Scientist: The target is a putative Actinomycetes enzyme related to lactoylglutathione lyase: MNVFIPVEDVGKAIEFYGLPVRFRDGDRFALLEGGIGLAGPDEHLTGSTAVCLKTEDLARAVQDLLDRGGALVRGPEAGPHETRAVLRDPSGNLFVLYSPGGSR

My starting minibinder has 63 residues: MEREVELDDGRKVRVRLRRFEPGDEILYIVKLEVNGEVPGAAFIDEDSLEEDLKEFANQVASQ

This is the structural model for those sequences.
């Protein structure tokens, strides 16, 4: 199950997240690899569930997303099973990046 | 198409489903509809539709 998040522009969100596109319907929505769905304004999504995205290299992924217009909200912080960071995308959605403990 | 989903707490919610066949997969776009709003939406694989639909509805309704 892959939840949608509301974005201001599907094409720009695809560029921000940098994940391969499994399926896209114009500016209405897209499904990306990694389990994220993007819903454009015409889908009228009024809420979202926080999305968690896995990465093998958290520090690099955080830097890449900052360079592409994201904002770091919390972390990176190490936990007992993973390291994680909370970011905000250009549309204002919070999401979590994580690297499992013992990554790689 | 629309369905009514019974939550774990006995409440019933309405969902809208739209079927896709991208390539050789069958997926559903699901929107939870509450009082004219769409507080959540998801892609759900056909193979797990009934179980994931219930999980999705409970998850969104508990927010």
């Amino acid at each position: 199950m892959n939840v949608f998040i509301p974005v201001e522009d599907v094409g720009k969100a695809i560029e921000f997240y940098g994940l391969p596109v499994r399926f896209r319907d114009g500016d209405r929505f897209a499904l990306l690899e990694g389990g994220i769905g993007l819903a454009g304004p015409d889908e009228h999504l009024t809420g979202s569930t926080a999305v968690c995205l896995k990465t093998e290299d958290l520090a690099r992924a955080v830097q890449d997303l900052l360079d592409r217009g994201g904002a770091l909200v919390r972390g990176p912080e190490a936990g007992p099973h993973e390291t994680r960071a909370v970011l905000r995308d250009p549309s204002g959605n919070l999401f979590v990046l994580y690297s499992p403990g013992g990554s790689r | 198409m629309e369905r009514e989903v019974e939550l774990d707490d006995g409440r019933k919610v309405r969902v809208r489903l739209r079927r896709f066949e991208p390539g050789d997969e069958i997926l559903y776009i699901v929107k939870l509809e509450v009082n004219g709003e769409v507080p959540g939406a998801a892609f759900i694989d056909e193979d797990s539709l009934e179980e994931d639909l219930k999980e999705f509805a409970n998850q969104v309704a508990s927010q």

Where does it sit?

Colleague: Its fourth strand pairs with the target's backbone at N2, F4 and T46. Its side chains cover target F4, F23, F29 and L31, with charged R22, D25, R28 and E43 nearby. All structures and outcomes here are computed, without experimental testing.

Scientist: What is the net effect of F20M+A41S?

Colleague: A predicted loss in binding. Binder F20, on strand 2, originally rests against target F23 and F29, and binder A41, on strand 4, against target F4. Losing a ring and adding a hydroxyl may suit that greasy surface poorly, but this candidate has no reliable pose to inspect.

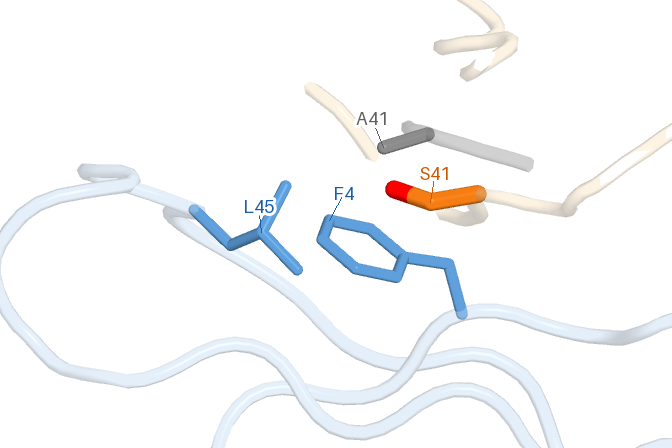
A41S near target F4 and L45, with the old side chain gray, the new one orange and target residues blue. Only one of the repeated predictions is pictured each time, with dashes for its possible hydrogen bonds; the discussion ignores those that don't recur across predictions.

Scientist: What binding change is predicted for E55Y+F56L?

Colleague: None. Both helix positions touch target M1 before and after, suggesting that this flexible methionine accepts different neighbors. The starting design remains the current lead.

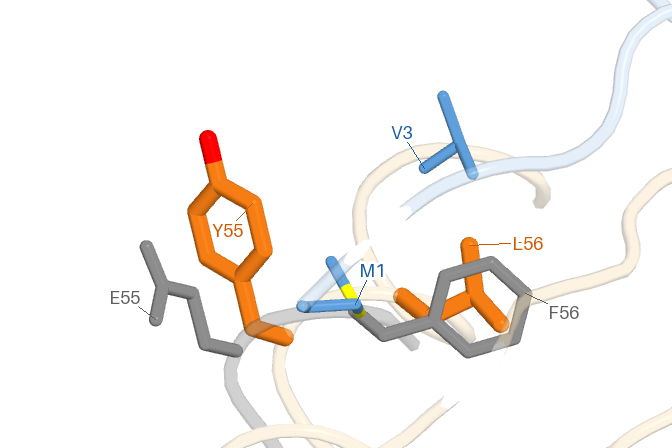
E55Y+F56L beside target M1 and V3.

Scientist: How would A41T+A42F alter the interaction?

Colleague: It is expected to weaken it. These strand 4 alanines contact target M1, V3 and F4. Branching and bulk might crowd the paired strands, though the new arrangement is uncertain.

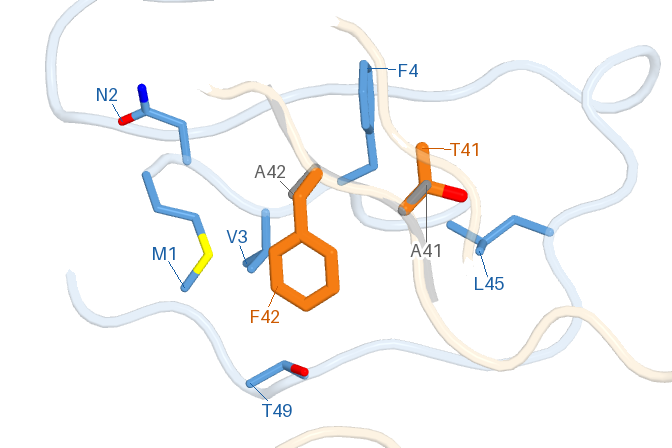
A41T+A42F laid onto the earlier design's pose, with target M1, N2, V3, F4, L45 and T49.

Scientist: Would ordering P39Y give me a better binder?

Colleague: No, a worse one is predicted. The strand 4 proline only grazes the target loop from L45 to S48. With tyrosine, the binder cannot be placed confidently, perhaps because the ring lacks room or proline's backbone restraint is missed.

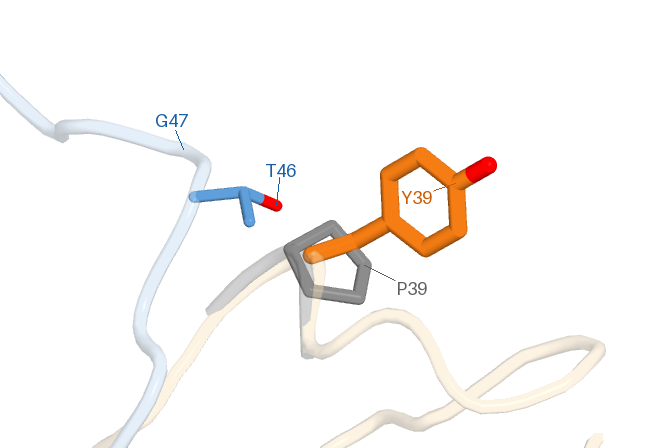
P39Y beside target T46 and G47.

Scientist: Would F43M raise or lower predicted binding?

Colleague: Raise it greatly, making this the current lead. Like phenylalanine, methionine at this strand 4 position hydrogen-bonds through its backbone to target N2 and nestles against target F4, F29 and L31. Since the partners are unchanged, I infer that a flexible chain fits them better than a rigid ring. Binder F56 also gains contact with target V3, while binder A42 loses it.

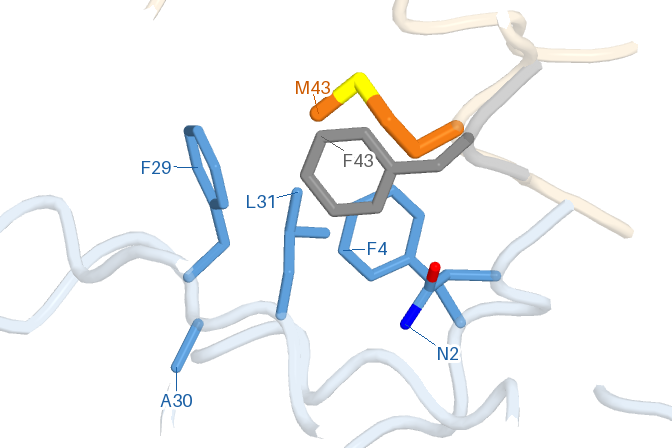
F43M among target N2, F4, F29, A30 and L31.

Scientist: What is the net effect of adding P22I+A41M?

Colleague: No net effect is predicted, so neither is kept. Binder position 22, on strand 2, touches target F23 either way. Binder M41 reaches beyond target F4 to F29, A39, E43 and L45, but binder M43 loses target F4 and F29. The methionines may be competing for one surface.

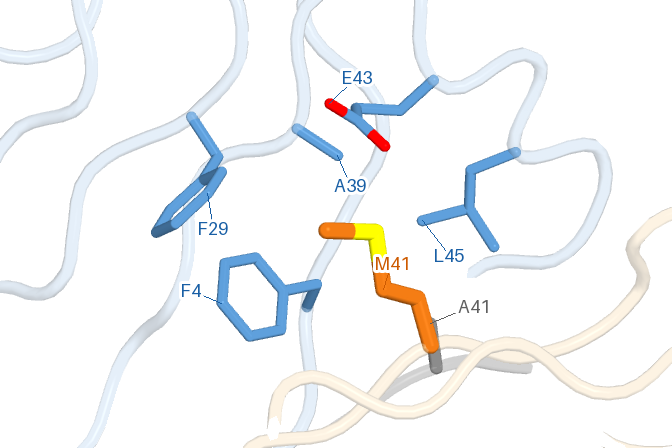
A41M with target F4, F29, A39, E43 and L45.

Scientist: What is the prediction for I29K+P39V?

Colleague: Improvement, and both join the current lead. On strand 3, binder I29 touches target F29; lysine instead lies against target F4 and forms a salt bridge with target E43. Binder V39 skims the target loop much as proline does. Lysine's greasy stem and charged tip offer a plausible explanation, although neither change is isolated.

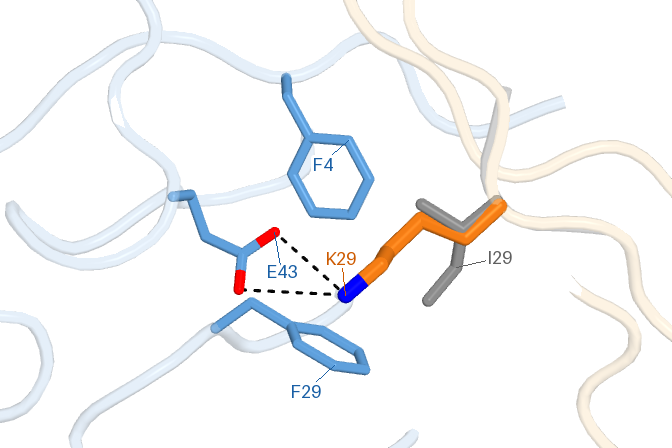
I29K with target F4, F29 and E43.

Scientist: How would M43F+Q63N affect the interaction?

Colleague: It would weaken it sharply, by prediction. Binder F43 keeps methionine's partners, but binder F20 loses target F23 and binder K29 loses target F4. At the binder's end, N63 hydrogen-bonds to target T49, which glutamine only brushes. The earlier single change suggests the restored ring is the problem.

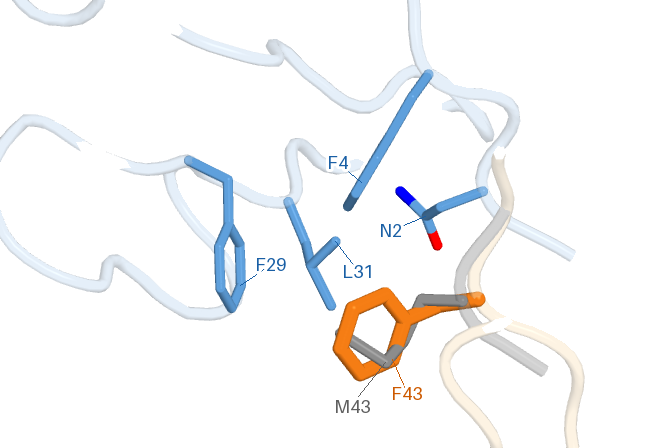
M43F among target N2, F4, F29 and L31.

Scientist: Would V38Y+A42L be a better binder to order?

Colleague: No, it is predicted to be far worse. On strand 4, binder V38 touches target L45 and hydrogen-bonds through its backbone to target T46, while binder A42 meets target M1. Larger side chains could disrupt that close approach, but no dependable pose emerges.

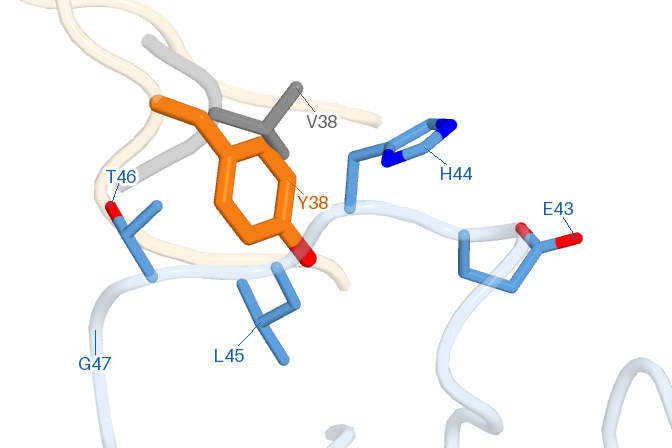
V38Y laid onto the earlier design's pose, beside target E43 through G47.

Scientist: Should K29A+M43R raise or lower binding?

Colleague: Lower it steeply, in the prediction. Alanine cannot reproduce lysine's salt bridge to target E43, and arginine brings charge to where methionine meets target F4, F29 and L31. Either could hurt; the new contacts are unresolved.

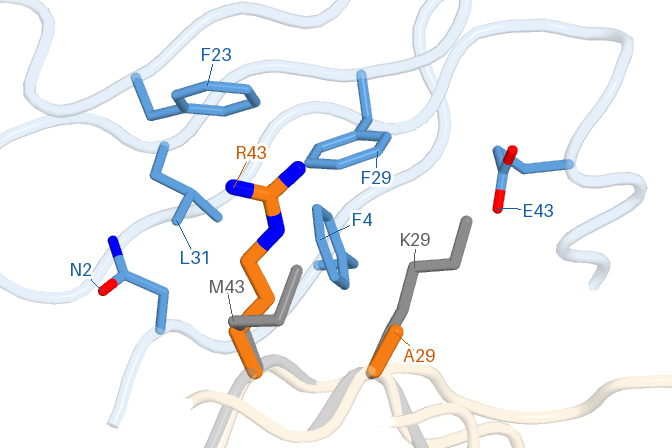
K29A+M43R laid onto the earlier design's pose, with target N2, F4, F23, F29, L31 and E43.

Scientist: What is the net result of V38W+Q63Y?

Colleague: A large predicted loss, with no trustworthy placement. Binder Q63 has only glancing contact with target S48 and T49, whereas binder V38 sits against target L45 and T46. A large ring at position 38 is again suspect, though never tried alone.

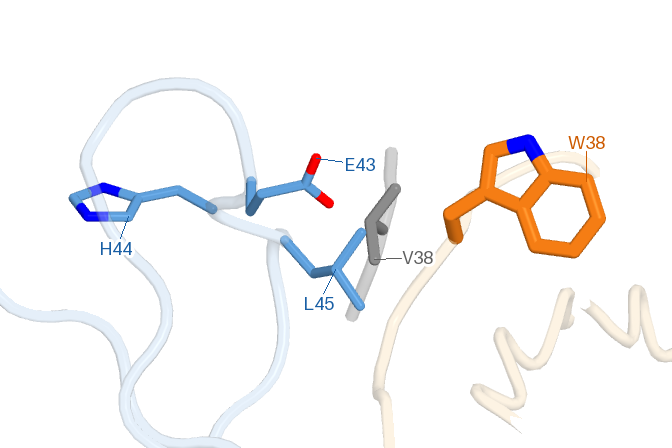
V38W beside target E43, H44 and L45.

Scientist: Briefly, what is predicted for A41P+A61L?

Colleague: Steep decline. Binder A41 pairs with the backbone of target F4, and proline, lacking an amide hydrogen, probably disrupts that pairing. Binder A61, in the helix, has no consistent target contact. Without a settled pose, leucine's contribution is unclear.

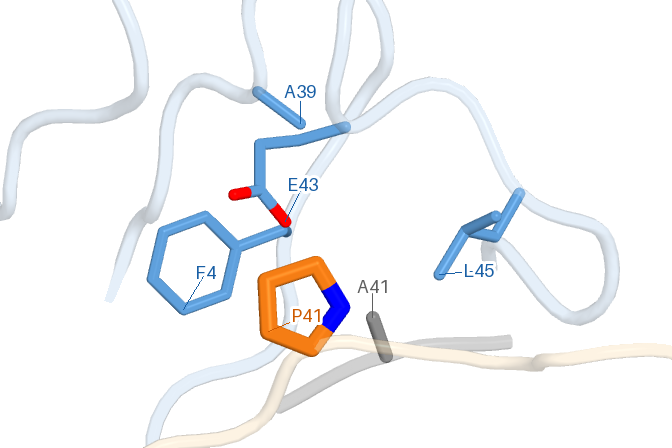
A41P with target F4, A39, E43 and L45.

Scientist: How would P22I+A41M change the interaction on the current lead?

Colleague: It is now predicted to strengthen it, and both are kept. Binder I22 retains proline's contact with target F23. Binder M41 preserves the backbone bond to target F4 and adds target A39, E43 and L45. This time binder M43 loses no partners, so the methionines may share the surface better with I29K+P39V present.

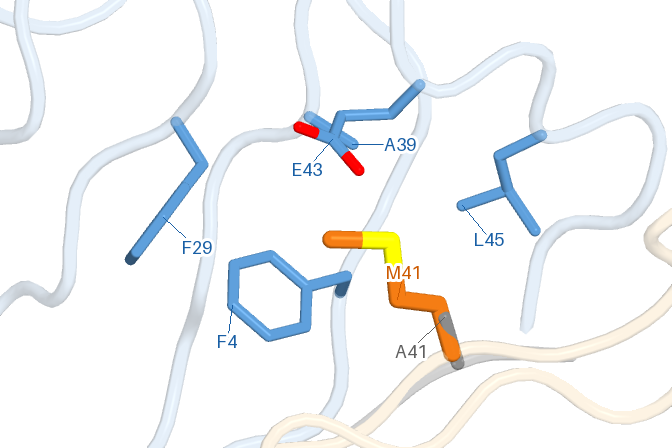
A41M with target F4, F29, A39, E43 and L45.

Scientist: Would ordering K29F+I44Y get me a better binder?

Colleague: No, a much worse one is expected. The new phenylalanine touches target F4 and F29 but gives up lysine's salt bridge to target E43. Binder position 44, on strand 4, contacts target M1 either way, while binder M43 loses target L31. The missing charge pair may matter, though tyrosine could contribute.

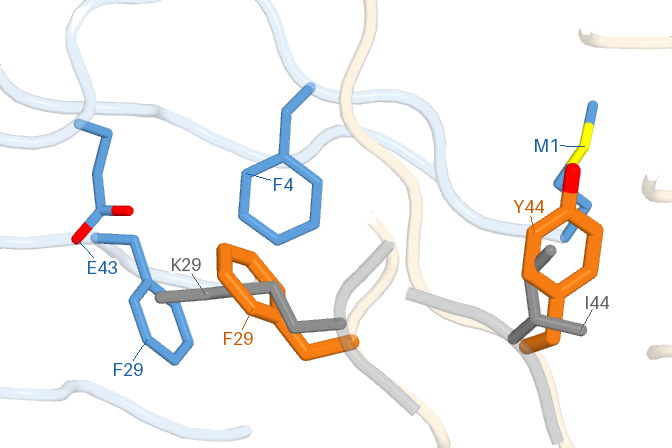
K29F+I44Y with target M1, F4, F29 and E43.

Scientist: Does L27P+A42S raise or lower expected binding?

Colleague: It lowers it greatly. Binder position 27 loses its faint contact with target R22, and position 42 trades packing against target M1 for a hydrogen bond to the backbone of target N2. Those contacts hardly explain the drop; proline may distort the binder's third strand.

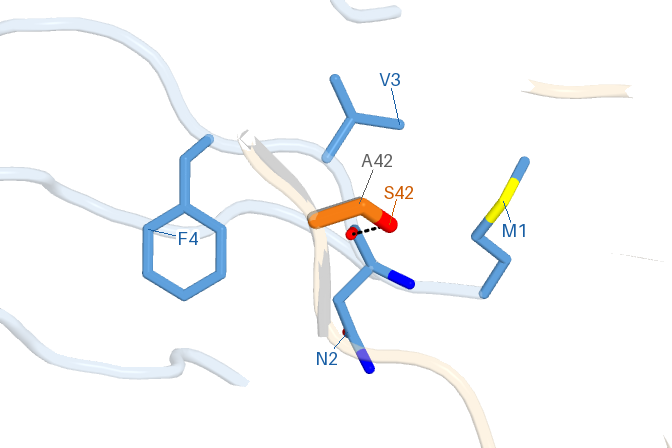
A42S beside target M1, N2, V3 and F4.

Scientist: On balance, what does I22R+A42W do?

Colleague: It gives a net loss in predicted binding. The arginine still touches target F23 but sits near the like-charged target R22, whose salt bridge with binder E25 disappears. Tryptophan contacts target V3 where alanine meets target M1, and binder I44 and F56 each lose a contact. Repulsion and crowding are both plausible.

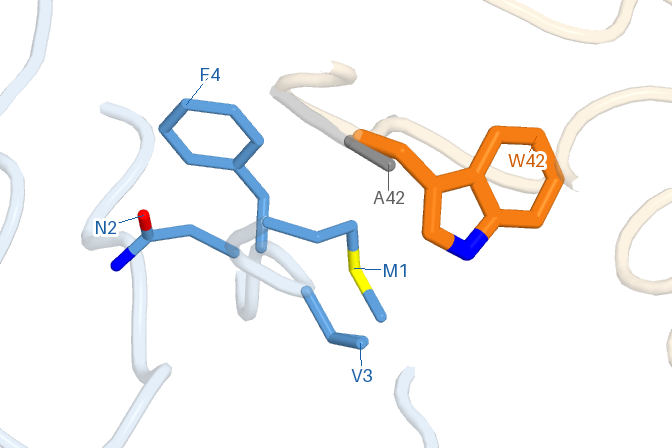
A42W beside target M1, N2, V3 and F4.

Scientist: How would you sum up M41P+I44M?

Colleague: A large predicted decline, without a credible pose. Proline removes the side chain spanning target F4, A39, E43 and L45, and probably disturbs strand pairing. Any effect of replacing binder I44, which touches target M1, cannot be separated out.

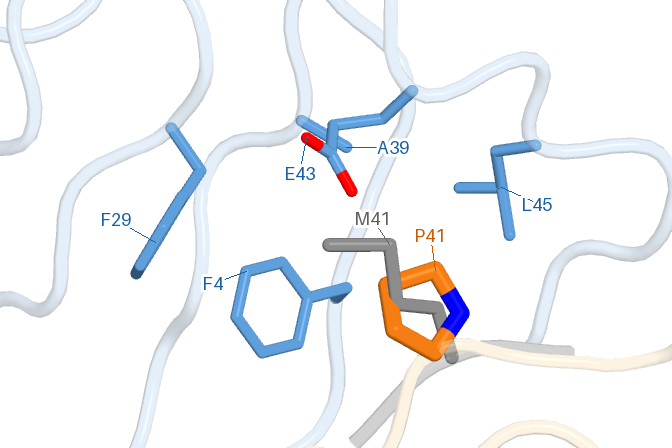
M41P with target F4, F29, A39, E43 and L45.

Scientist: Which candidate is best overall?

Colleague: The one carrying P22I+I29K+P39V+A41M+F43M, with a confidently modelled interface and far better predicted binding than the start: MEREVELDDGRKVRVRLRRFEIGDEILYKVKLEVNGEVVGMAMIDEDSLEEDLKEFANQVASQ

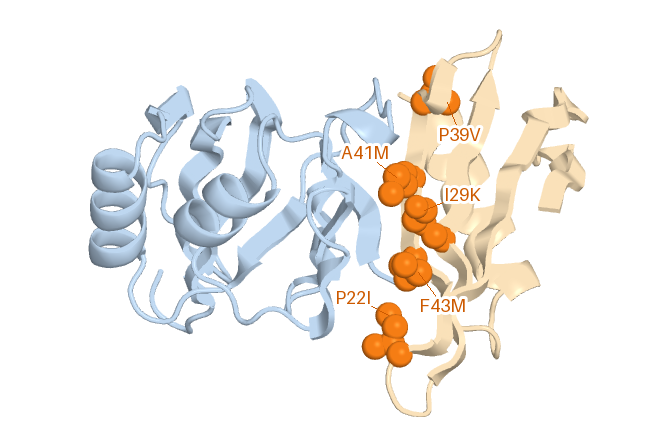
The final complex, with the target pale blue, the binder pale orange and side chains differing from the start as orange spheres.

Scientist: What does this target want from a binder?

Colleague: The predictions favor a strand whose positions 38, 41 and 43 pair with the backbone of target T46, F4 and N2. Methionine at binder 43 has the clearest support; methionine at 41, alongside I22, helps depending on its neighbors. Hydrophobic binder F20 and I22 cover target F29 and F23, while binder I44 and F56 cover target M1. Binder K29 and K31 complement target E43, and binder E25 pairs with target R22.

They also favor keeping binder V38 and A42 small and nonpolar, and avoiding tyrosine at 39, proline at 27 or 41, and arginine at 22 or 43. Except for the tyrosine, those cautions rest on paired changes, so each is tentative.